# Reading a nanobody interface, one substitution at a time

Target, a type II toxin-antitoxin system RelE/ParE family toxin from Fangia hongkongensis: MIKTFKHKGLKQLWEHGVSRGVQQKHVEKLLSILTALDNISNEQEILTLFYRLRPHQLHGKRNSWALDVNGNWRLTFELIDGDVYIVDYRDYH

Starting binder, a nanobody numbered sequentially along its chain: QVQLQESGGGLVQAGGSLRLSCTTSGLIFLKYLMSWFRQAPGEEREFVGAISPAFNITDYADSVKGRFTISRDNAKNTFYLQMNSLKTEDTAVYYCAARRYRKGVRSERNDYWGQGTQVTVSS

Predicted structure:
């Protein structure tokens, strides 16, 4: 399950459906990704469910993952005991 | 308040087609598994099919596979049941239902139900 967010706009989108803190064109894809993240249990599911988003672990950070969502935009999170923490969404250009 | 409202039911001849709609309000549509159920008079409610909010995976009852197709329009908060090659045994009240999505679980424990729409298939 998703437990915490770093990105305030993404949190509002997930919890309340309020999209003003994210680009409208990203809303549908972000909600689909977040719904899948809310349902994963382990690292293998990250690799299989998000294959097309080039999932990878972040350097020097245990349990930290990144997904390539749109162009340079990445969704990052920590997976700890089947729960998802510190979900963030940023442009990495 | 969450509301599910079915539409598109009616009378159709066997071999014909009909498209049902379920419009939703008061929920974040892409967090929910959306399902169609049906109930004929004197029968138990039966699962027809469902669509996952993640990756648009569909699942169907064997009795409707190849004839019925579920789709969704996320911009309109609406999902559909396209029914083709209709048979008299498809006559029922059709219900849309929603539950919070859980991967790999087929369940009749739904959080929300529509009021139903009658489909009648005549020979």
């Amino acid at each position: 399950m998703i437990k915490t967010f770093k990105h305030k706009g993404l949190k509002q989108l997930w919890e309340h459906g309020v999209s003003r803190g994210v680009q409208q064109k990203h809303v549908e894809k972000l909600l689909s990704i977040l719904t899948a993240l809310d349902n994963i249990s382990n690292e293998q599911e990250i690799l299989t469910l998000f294959y097309r988003l080039r999932p990878h672990q972040l350097h020097g950070k245990r349990n930290s993952w990144a997904l390539d969502v749109n162009g340079n935009w990445r969704l990052t999170f920590e997976l700890i005991d089947g729960d998802v923490y510190i979900v963030d969404y940023r442009d990495y250009h | 308040q969450v509301q599910l409202q079915e539409s598109g039911g009616g009378l159709v001849q066997a071999g014909g087609s009909l498209r049902l709609s379920c419009t939703t309000s008061g929920l974040i549509f892409l967090k929910y598994l959306m399902s169609w159920f049906r109930q004929a008079p004197g029968e138990e409610r039966e699962f027809v099919g469902a669509i996952s909010p993640a990756f648009n995976i569909t699942d169907y009852a064997d009795s409707v596979k190849g004839r019925f197709t579920i789709s969704r329009d996320n911009a309109k908060n609406t999902f559909y049941l396209q029914m083709n090659s209709l048979k008299t045994e498809d006559t029922a009240v059709y219900y849309c239902a929603a539950r919070r999505y859980r991967k790999g679980v087929r369940s009749e424990r739904n959080d929300y139900w529509g009021q139903g729409t009658q489909v009648t298939v005549s020979s």

Every structure, contact and outcome here is a computer model's opinion of the interface, not something measured at the bench.

## The three binding loops

Step 1. What happens when three side chains in the starting design, our first reference, change slightly: I28V in CDR1, F55Y in CDR2 and Y101F in CDR3?

Result: The trio is strongly disfavored by the calculation, so the reference stays. Before the change, I28 touches the target's H16, G17 and L31, F55 lies against A36, L49 and F50, and Y101 meets T35 and N39, with a backbone H-bond to N39. Afterwards the model cannot place the binder reliably, so there are no new contacts to read. One possible reason is that F55Y brings a polar hydroxyl to a mostly nonpolar patch, but the three changes are not separated.

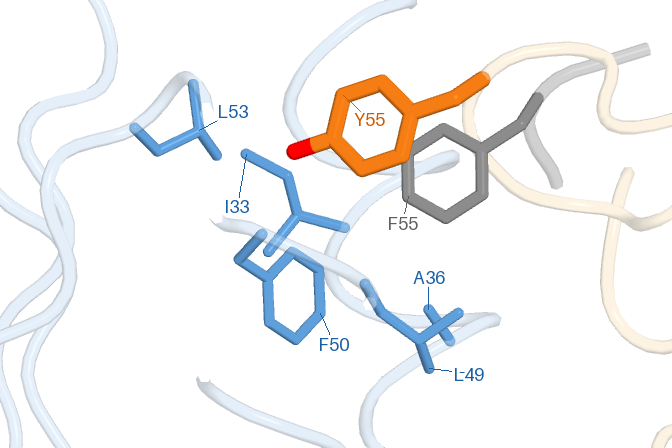
Close-up of F55Y with the old side chain in gray, the new one in orange and target residues I33, A36, L49, F50 and L53 in blue. Throughout, dashed lines are the polar contacts of just the one model drawn; some don't hold up in repeat predictions, and the text doesn't count them.

Step 2. How does the reference respond to K31H in CDR1, F55L in CDR2, and R100P with R102E in CDR3?

Result: This set comes out far behind in the prediction, and the reference is kept. K31 had made a side-chain H-bond to the backbone of target W14, F55 had covered A36, L49 and F50, and R100 had formed a salt bridge with D38; R102 was only near N39. None of this survives in a trustworthy pose. Losing positive charge opposite the acidic D38 probably hurts, though the other substitutions may share the blame.

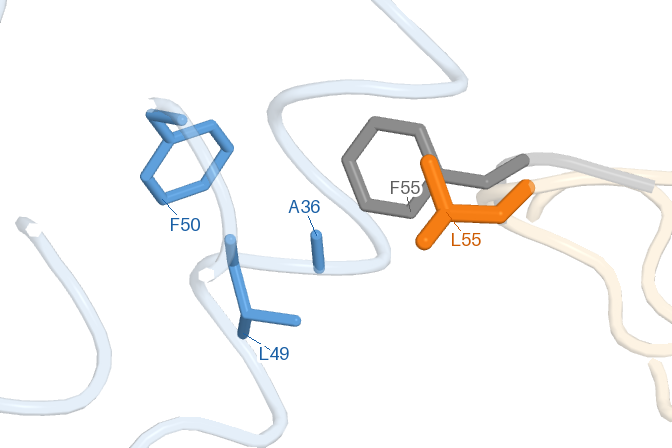
Close-up of F55L, laid onto the earlier design's pose, with target residues A36, L49 and F50.

Step 3. What does I57W do, alone, in CDR2?

Result: The modelled interface improves, and W57 joins the reference. Because this is a single substitution, the gain belongs to it. Yet neither I57 nor W57 holds a steady contact with the target, so the contacts do not explain the result.

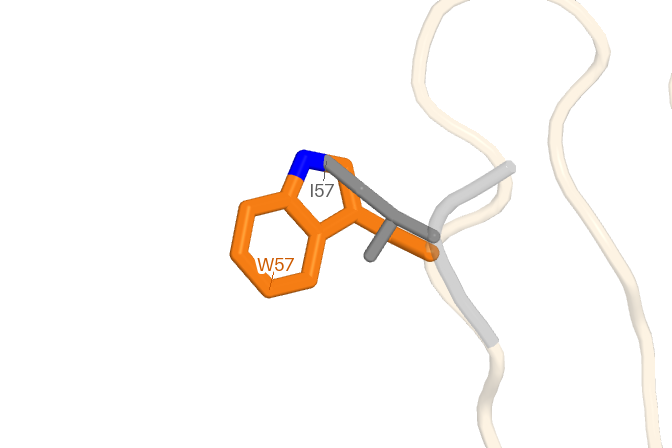
Close-up of I57W, where no target residue is close enough to be drawn.

## The CDR3 charges and the CDR1 tip

Step 4. What follows when two positive CDR3 residues become neutral, through R102Y and K103L?

Result: The pair is predicted to weaken binding by a wide margin, so the reference does not change. In it, R102 forms a salt bridge with target D38, while K103 forms one with E45 and also meets N39, partly through a backbone H-bond. The variant has no dependable pose. The likely cost is the loss of two positive charges facing two acids, though the pair does not show which matters more.

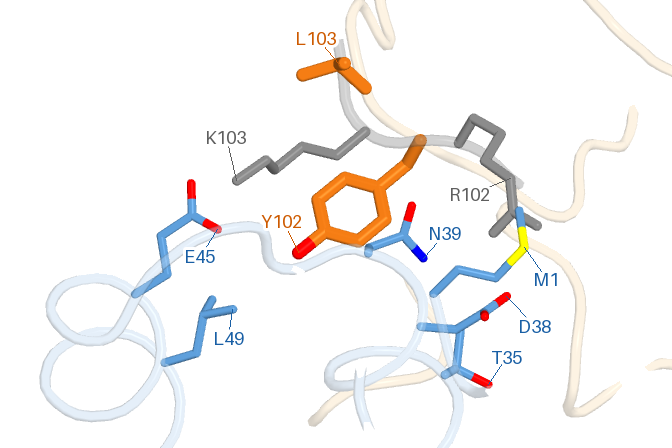
Close-up of R102Y and K103L with target residues M1, T35, D38, N39, E45 and L49.

Step 5. What if I28G in CDR1 is combined with P53R in CDR2?

Result: The modelled interface deteriorates badly, and the reference stands. I28 had touched H16, G17 and L31 of the target, and P53 had rested on T35; neither contact can be traced in the variant. Glycine has no side chain to offer the nonpolar L31, which may contribute, but P53R also swaps a compact residue for a long, charged one.

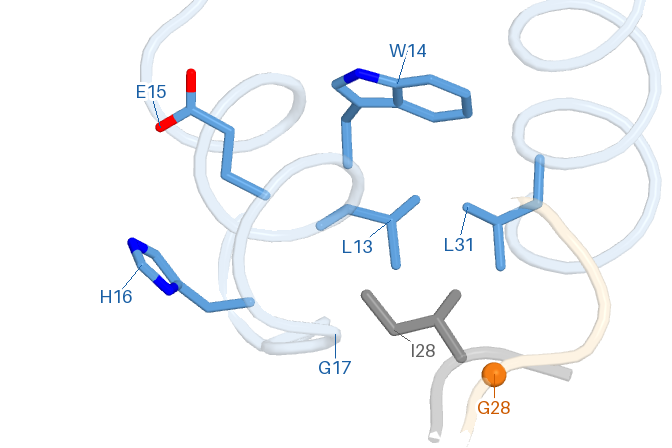
Close-up of I28G, laid onto the earlier design's pose, with target residues L13, W14, E15, H16, G17 and L31.

Step 6. How do I28P and L30F in CDR1, F55N in CDR2 and Y101K in CDR3 fare as a set?

Result: The set is heavily disfavored by the calculation, leaving the reference in place. It alters the I28 contacts with H16, G17 and L31, the L30 contacts with E28 and L31, the F55 contacts with A36 and L49, and the Y101 contact with N39. L30 also had a backbone H-bond to T35. The model finds no reliable arrangement afterwards. Polar asparagine is probably a poor stand-in for phenylalanine beside A36 and L49, but four changes at once hide their separate effects.

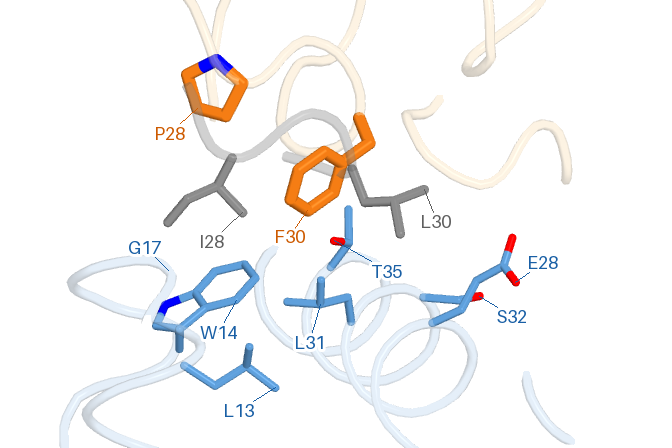
Close-up of L30F and I28P with target residues L13, W14, G17, E28, L31, S32 and T35.

Step 7. What is the effect of N56G and T58I in CDR2 together with Y101L in CDR3?

Result: The variant falls far behind in the prediction, and the reference is retained. Only Y101 had a steady target contact, with N39; N56 and T58 had none. With no firm pose for the variant, the cause stays open. Leucine may suit polar N39 less well than tyrosine, but the two CDR2 substitutions could also matter indirectly.

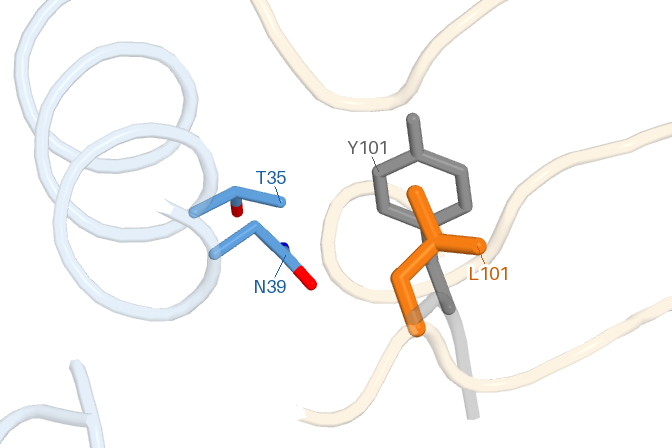
Close-up of Y101L with target residues T35 and N39.

Step 8. What happens when I28F in CDR1 meets Y101R in CDR3?

Result: The pair is predicted to weaken binding sharply, so it is not carried forward. The reference has I28 against H16, G17 and L31 of the target and Y101 against N39. The model loses confidence in where the binder sits, and the earlier contacts do not explain why: phenylalanine is still nonpolar, and arginine can still approach a polar asparagine.

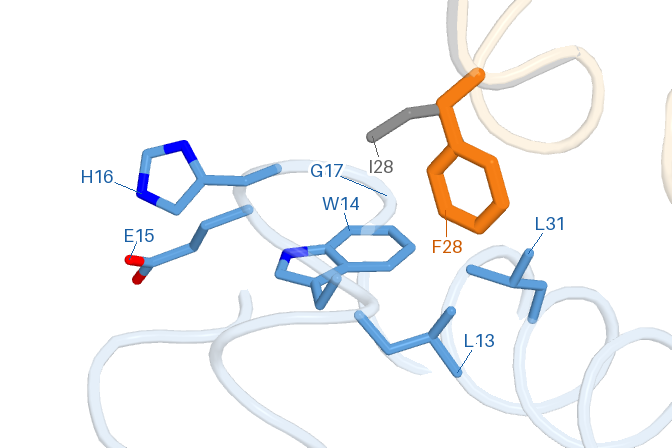
Close-up of I28F, laid onto the earlier design's pose, with target residues L13, W14, E15, H16, G17 and L31.

Step 9. How does the reference take L30I in CDR1 with R100F and Y101W in CDR3?

Result: The modelled interface deteriorates greatly, and the reference is unchanged. L30 had met E28 and L31 and made a backbone H-bond to T35, R100 had paired with D38 in a salt bridge, and Y101 had touched N39. No replacement contacts can be read with confidence. R100F removes a charge that suits D38, a plausible but unisolated cause.

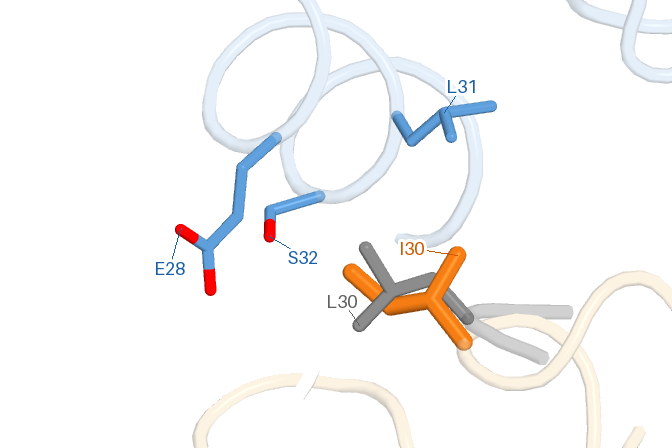
Close-up of L30I with target residues E28, L31 and S32.

## Loop surfaces and loop interiors

Step 10. What do I28F and L30M in CDR1, A54W in CDR2 and Y101R in CDR3 do together?

Result: The combination comes out ahead in the prediction and becomes the reference. F28 keeps G17 and L31 but leaves H16. M30 keeps L31 and its backbone H-bond to T35, trading E28 for S32. W54 still covers T35 and A36, and now reaches N39 and L49. R101 keeps N39 and adds a salt bridge with D38 and a side-chain H-bond to that residue's backbone.

Elsewhere, F55 meets F50, and R100 and R102 gain backbone H-bonds to N39, while N74 leaves E28 and K103 leaves N39. The new positive charge near D38 probably helps. Still, F28 and R101 failed as a pair in step 8, so L30M, A54W or both appear to make the difference here.

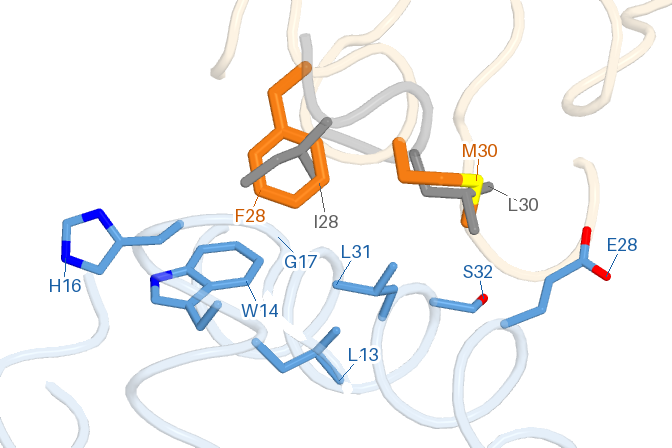
Close-up of I28F and L30M with target residues L13, W14, H16, G17, E28, L31 and S32.

Step 11. What is the effect of N56G in CDR2 with R109K in CDR3?

Result: The pair is favored by the calculation and enters the reference. Neither position touches the target before or after. The one reported gain is at F55, which now also meets I33. That is a thin explanation, and the two substitutions are not separated.

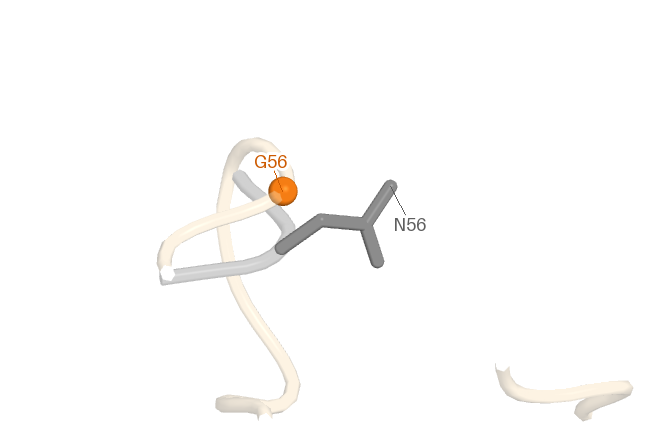
Close-up of N56G, where no target residue is close enough to be drawn.

Step 12. What if three residues without target contacts change: L33I and M34Y in CDR1, and S52F in CDR2?

Result: The trio is predicted to strengthen binding by a large margin, and it becomes the reference. None of the three gains a contact of its own. Instead, M30 regains E28 but gives up its backbone H-bond to T35, W57 reaches L49, and R102 now rests on N39 as well. The larger Y34 and F52 may steady the loops indirectly, but that is an inference, and no single substitution can claim the gain.

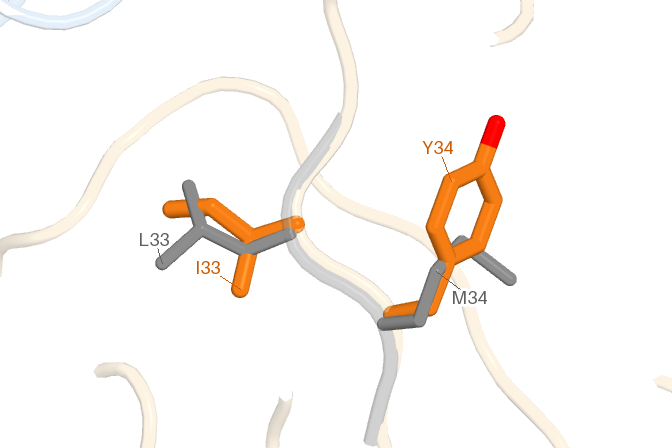
Close-up of L33I and M34Y, where no target residue is close enough to be drawn.

## F55 and the CDR3 charges

Step 13. How does the reference respond to F55M in CDR2 with R100G and R101P in CDR3?

Result: The modelled interface deteriorates severely, so the reference holds. F55 had met the target's I33 and F50. R100 and R101 had both formed salt bridges with D38, R100 adding a backbone H-bond to N39 and R101 a side-chain H-bond to the backbone of D38. The variant has no pose worth reading. Removing two positive charges opposite D38 is the likeliest cost, though F55M is not cleared.

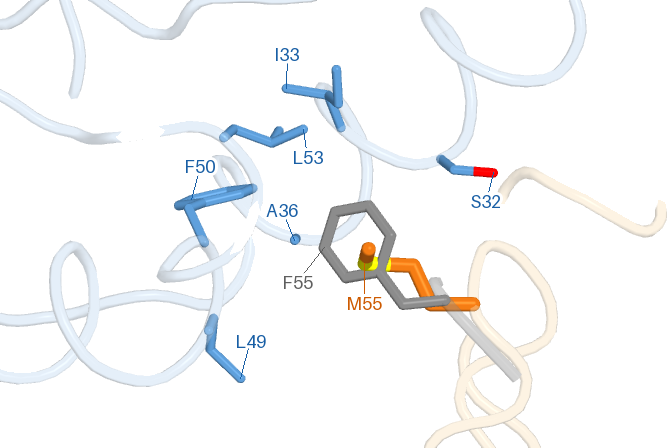
Close-up of F55M with target residues S32, I33, A36, L49, F50 and L53.

Step 14. What happens with F28L in CDR1, W54V in CDR2 and R101K in CDR3?

Result: This trio lands far behind in the prediction, and nothing is carried over. W54 had spanned S32, T35, A36, N39 and L49, F28 had met G17 and L31, and R101 had held D38. The model cannot settle the new complex. Valine is much smaller than tryptophan and probably cannot cover the same surface. Lysine keeps the positive charge at 101, but that does not rescue the set.

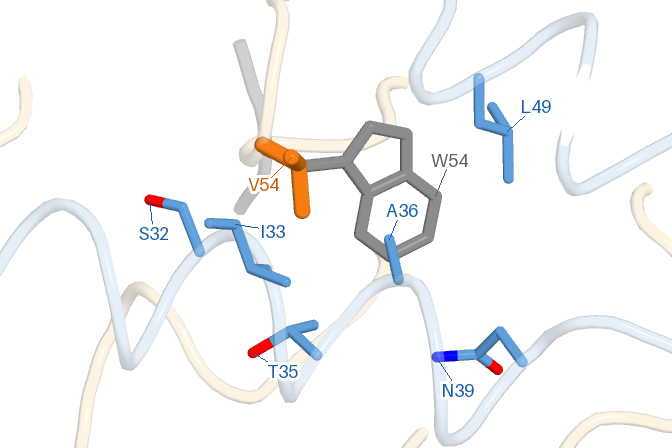
Close-up of W54V with target residues S32, I33, T35, A36, N39 and L49.

Step 15. What follows from K31L in CDR1 with R101Y and R102K in CDR3?

Result: The set is strongly disfavored by the calculation, and the reference remains. K31 had made a side-chain H-bond to the backbone of W14, R101 had paired with D38, and R102 had joined a salt bridge with E45 to contacts with N39. No secure pose replaces them. Leucine's side chain cannot form the H-bond that K31 made, one plausible loss among three changes.

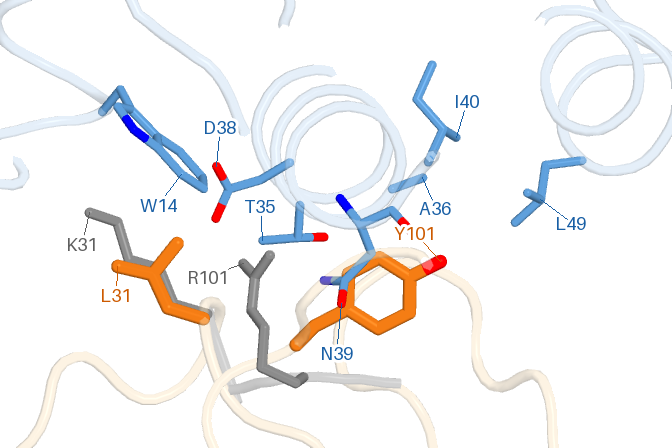
Close-up of K31L and R101Y, laid onto the earlier design's pose, with target residues W14, T35, A36, D38, N39, I40 and L49.

Step 16. What does F55Y do by itself in CDR2?

Result: It is predicted to weaken binding, plainly but not drastically, so F55 stays in the reference. Here the pose remains readable. Y55 keeps F50, loses I33 and gains L49, while M30 trades E28 for S32 and a backbone H-bond to T35. The number of contacts hardly suffers, so the added polar hydroxyl in a nonpolar setting is a reasonable suspect.

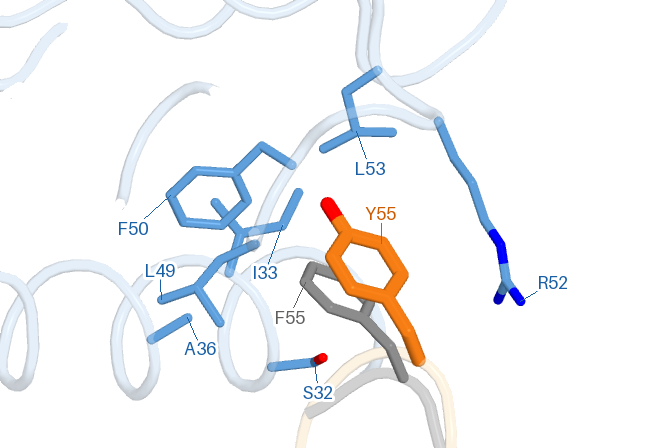
Close-up of F55Y with target residues S32, I33, A36, L49, F50, R52 and L53.

## CDR1 position 30 and its partners

Step 17. How do M30L and K31F in CDR1 and F55S and W57F in CDR2 behave together?

Result: The variant comes out far behind in the prediction, and the reference is kept. Contacts at stake were M30 with E28 and L31, K31 with W14, F55 with I33 and F50, and W57 with L49. None can be followed into a credible pose. Small, polar serine probably serves I33 and F50 poorly, but the set does not isolate it.

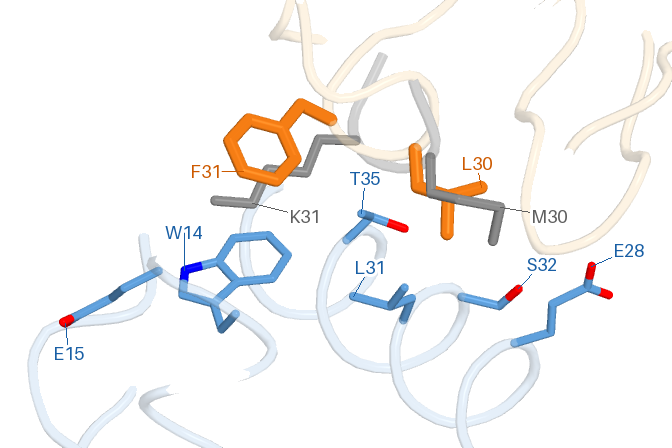
Close-up of K31F and M30L, laid onto the earlier design's pose, with target residues W14, E15, E28, L31, S32 and T35.

Step 18. What is the effect of M30F in CDR1, W54N and W57M in CDR2, and R102L in CDR3?

Result: The modelled interface deteriorates greatly, although its pose can still be read; the reference stays. F30 keeps L31 but loses E28. N54 keeps A36 and makes a side-chain H-bond to the backbone of L49, but gives up S32, T35 and N39. M57 still meets L49. L102 keeps its N39 contacts but not the salt bridge with E45, as expected for an uncharged side chain.

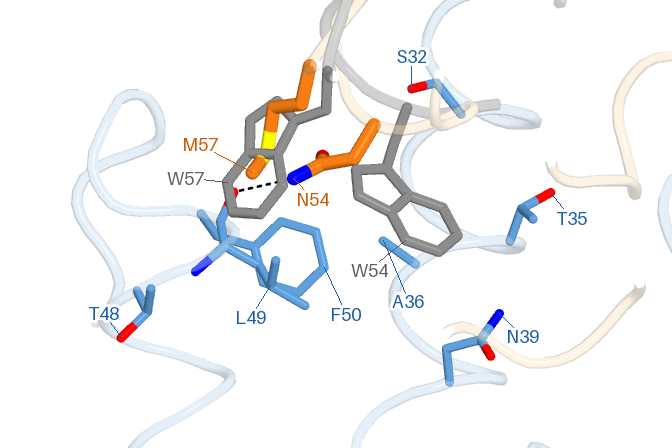
Close-up of W54N and W57M with target residues S32, T35, A36, N39, T48, L49 and F50.

Step 19. What if F28Y and M30Y in CDR1 are joined by R101S in CDR3?

Result: The trio is disfavored by the calculation, by a plain margin, and the reference is unchanged. Y28 gains side-chain H-bonds to the backbones of L13 and G17 but loses L31. Y30 gains one to the backbone of E28 and keeps L31. S101 loses both interactions with D38 and only grazes N39. F55 gains a backbone H-bond to S32 as P53 loses its own. The missing charge at 101 may outweigh the new H-bonds.

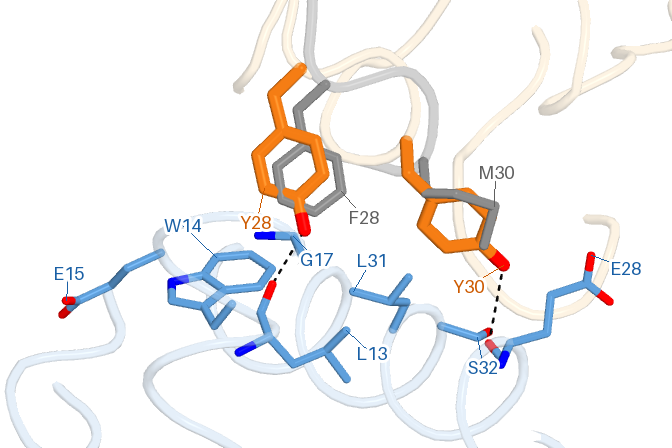
Close-up of F28Y and M30Y with target residues L13, W14, E15, G17, E28, L31 and S32.

The best design overall is the reference set at step 12, predicted to be far better than the start: QVQLQESGGGLVQAGGSLRLSCTTSGLFFMKYIYSWFRQAPGEEREFVGAIFPWFGWTDYADSVKGRFTISRDNAKNTFYLQMNSLKTEDTAVYYCAARRRRKGVRSEKNDYWGQGTQVTVSS

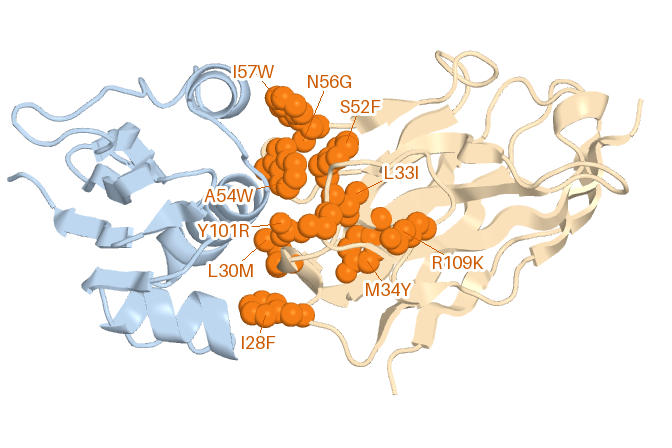
The whole final complex, with the target in pale blue, the binder in pale orange and the side chains that differ from the start as orange spheres.

## What this target wants from a binder

In CDR3, the predictions favor positive charge at positions 100, 101 and 102, facing the target's D38 and E45. Every set that removed an arginine from these positions lost, as did both sets that swapped one for lysine, though always alongside other changes. Neutral or acidic residues are best avoided here.

In CDR2, they favor a broad aromatic at 54, spanning S32 to L49, and phenylalanine at 55, near I33 and F50. F55Y is the one loss pinned to a single substitution; leucine, asparagine, methionine and serine at 55 failed only in company. Tryptophan at 57 is the one isolated gain, even though its contact with L49 appeared only later.

In CDR1, the best design has phenylalanine at 28 and methionine at 30, both against L31, and lysine at 31, bonded to the backbone of W14. Alternatives at these positions lost in mixed sets, so the preference is suggestive, not settled. F28 itself failed in one setting and succeeded in another, so context matters.

Finally, residues that never touch the target deserve attention: the changes at 33, 34 and 52 together brought a large predicted gain.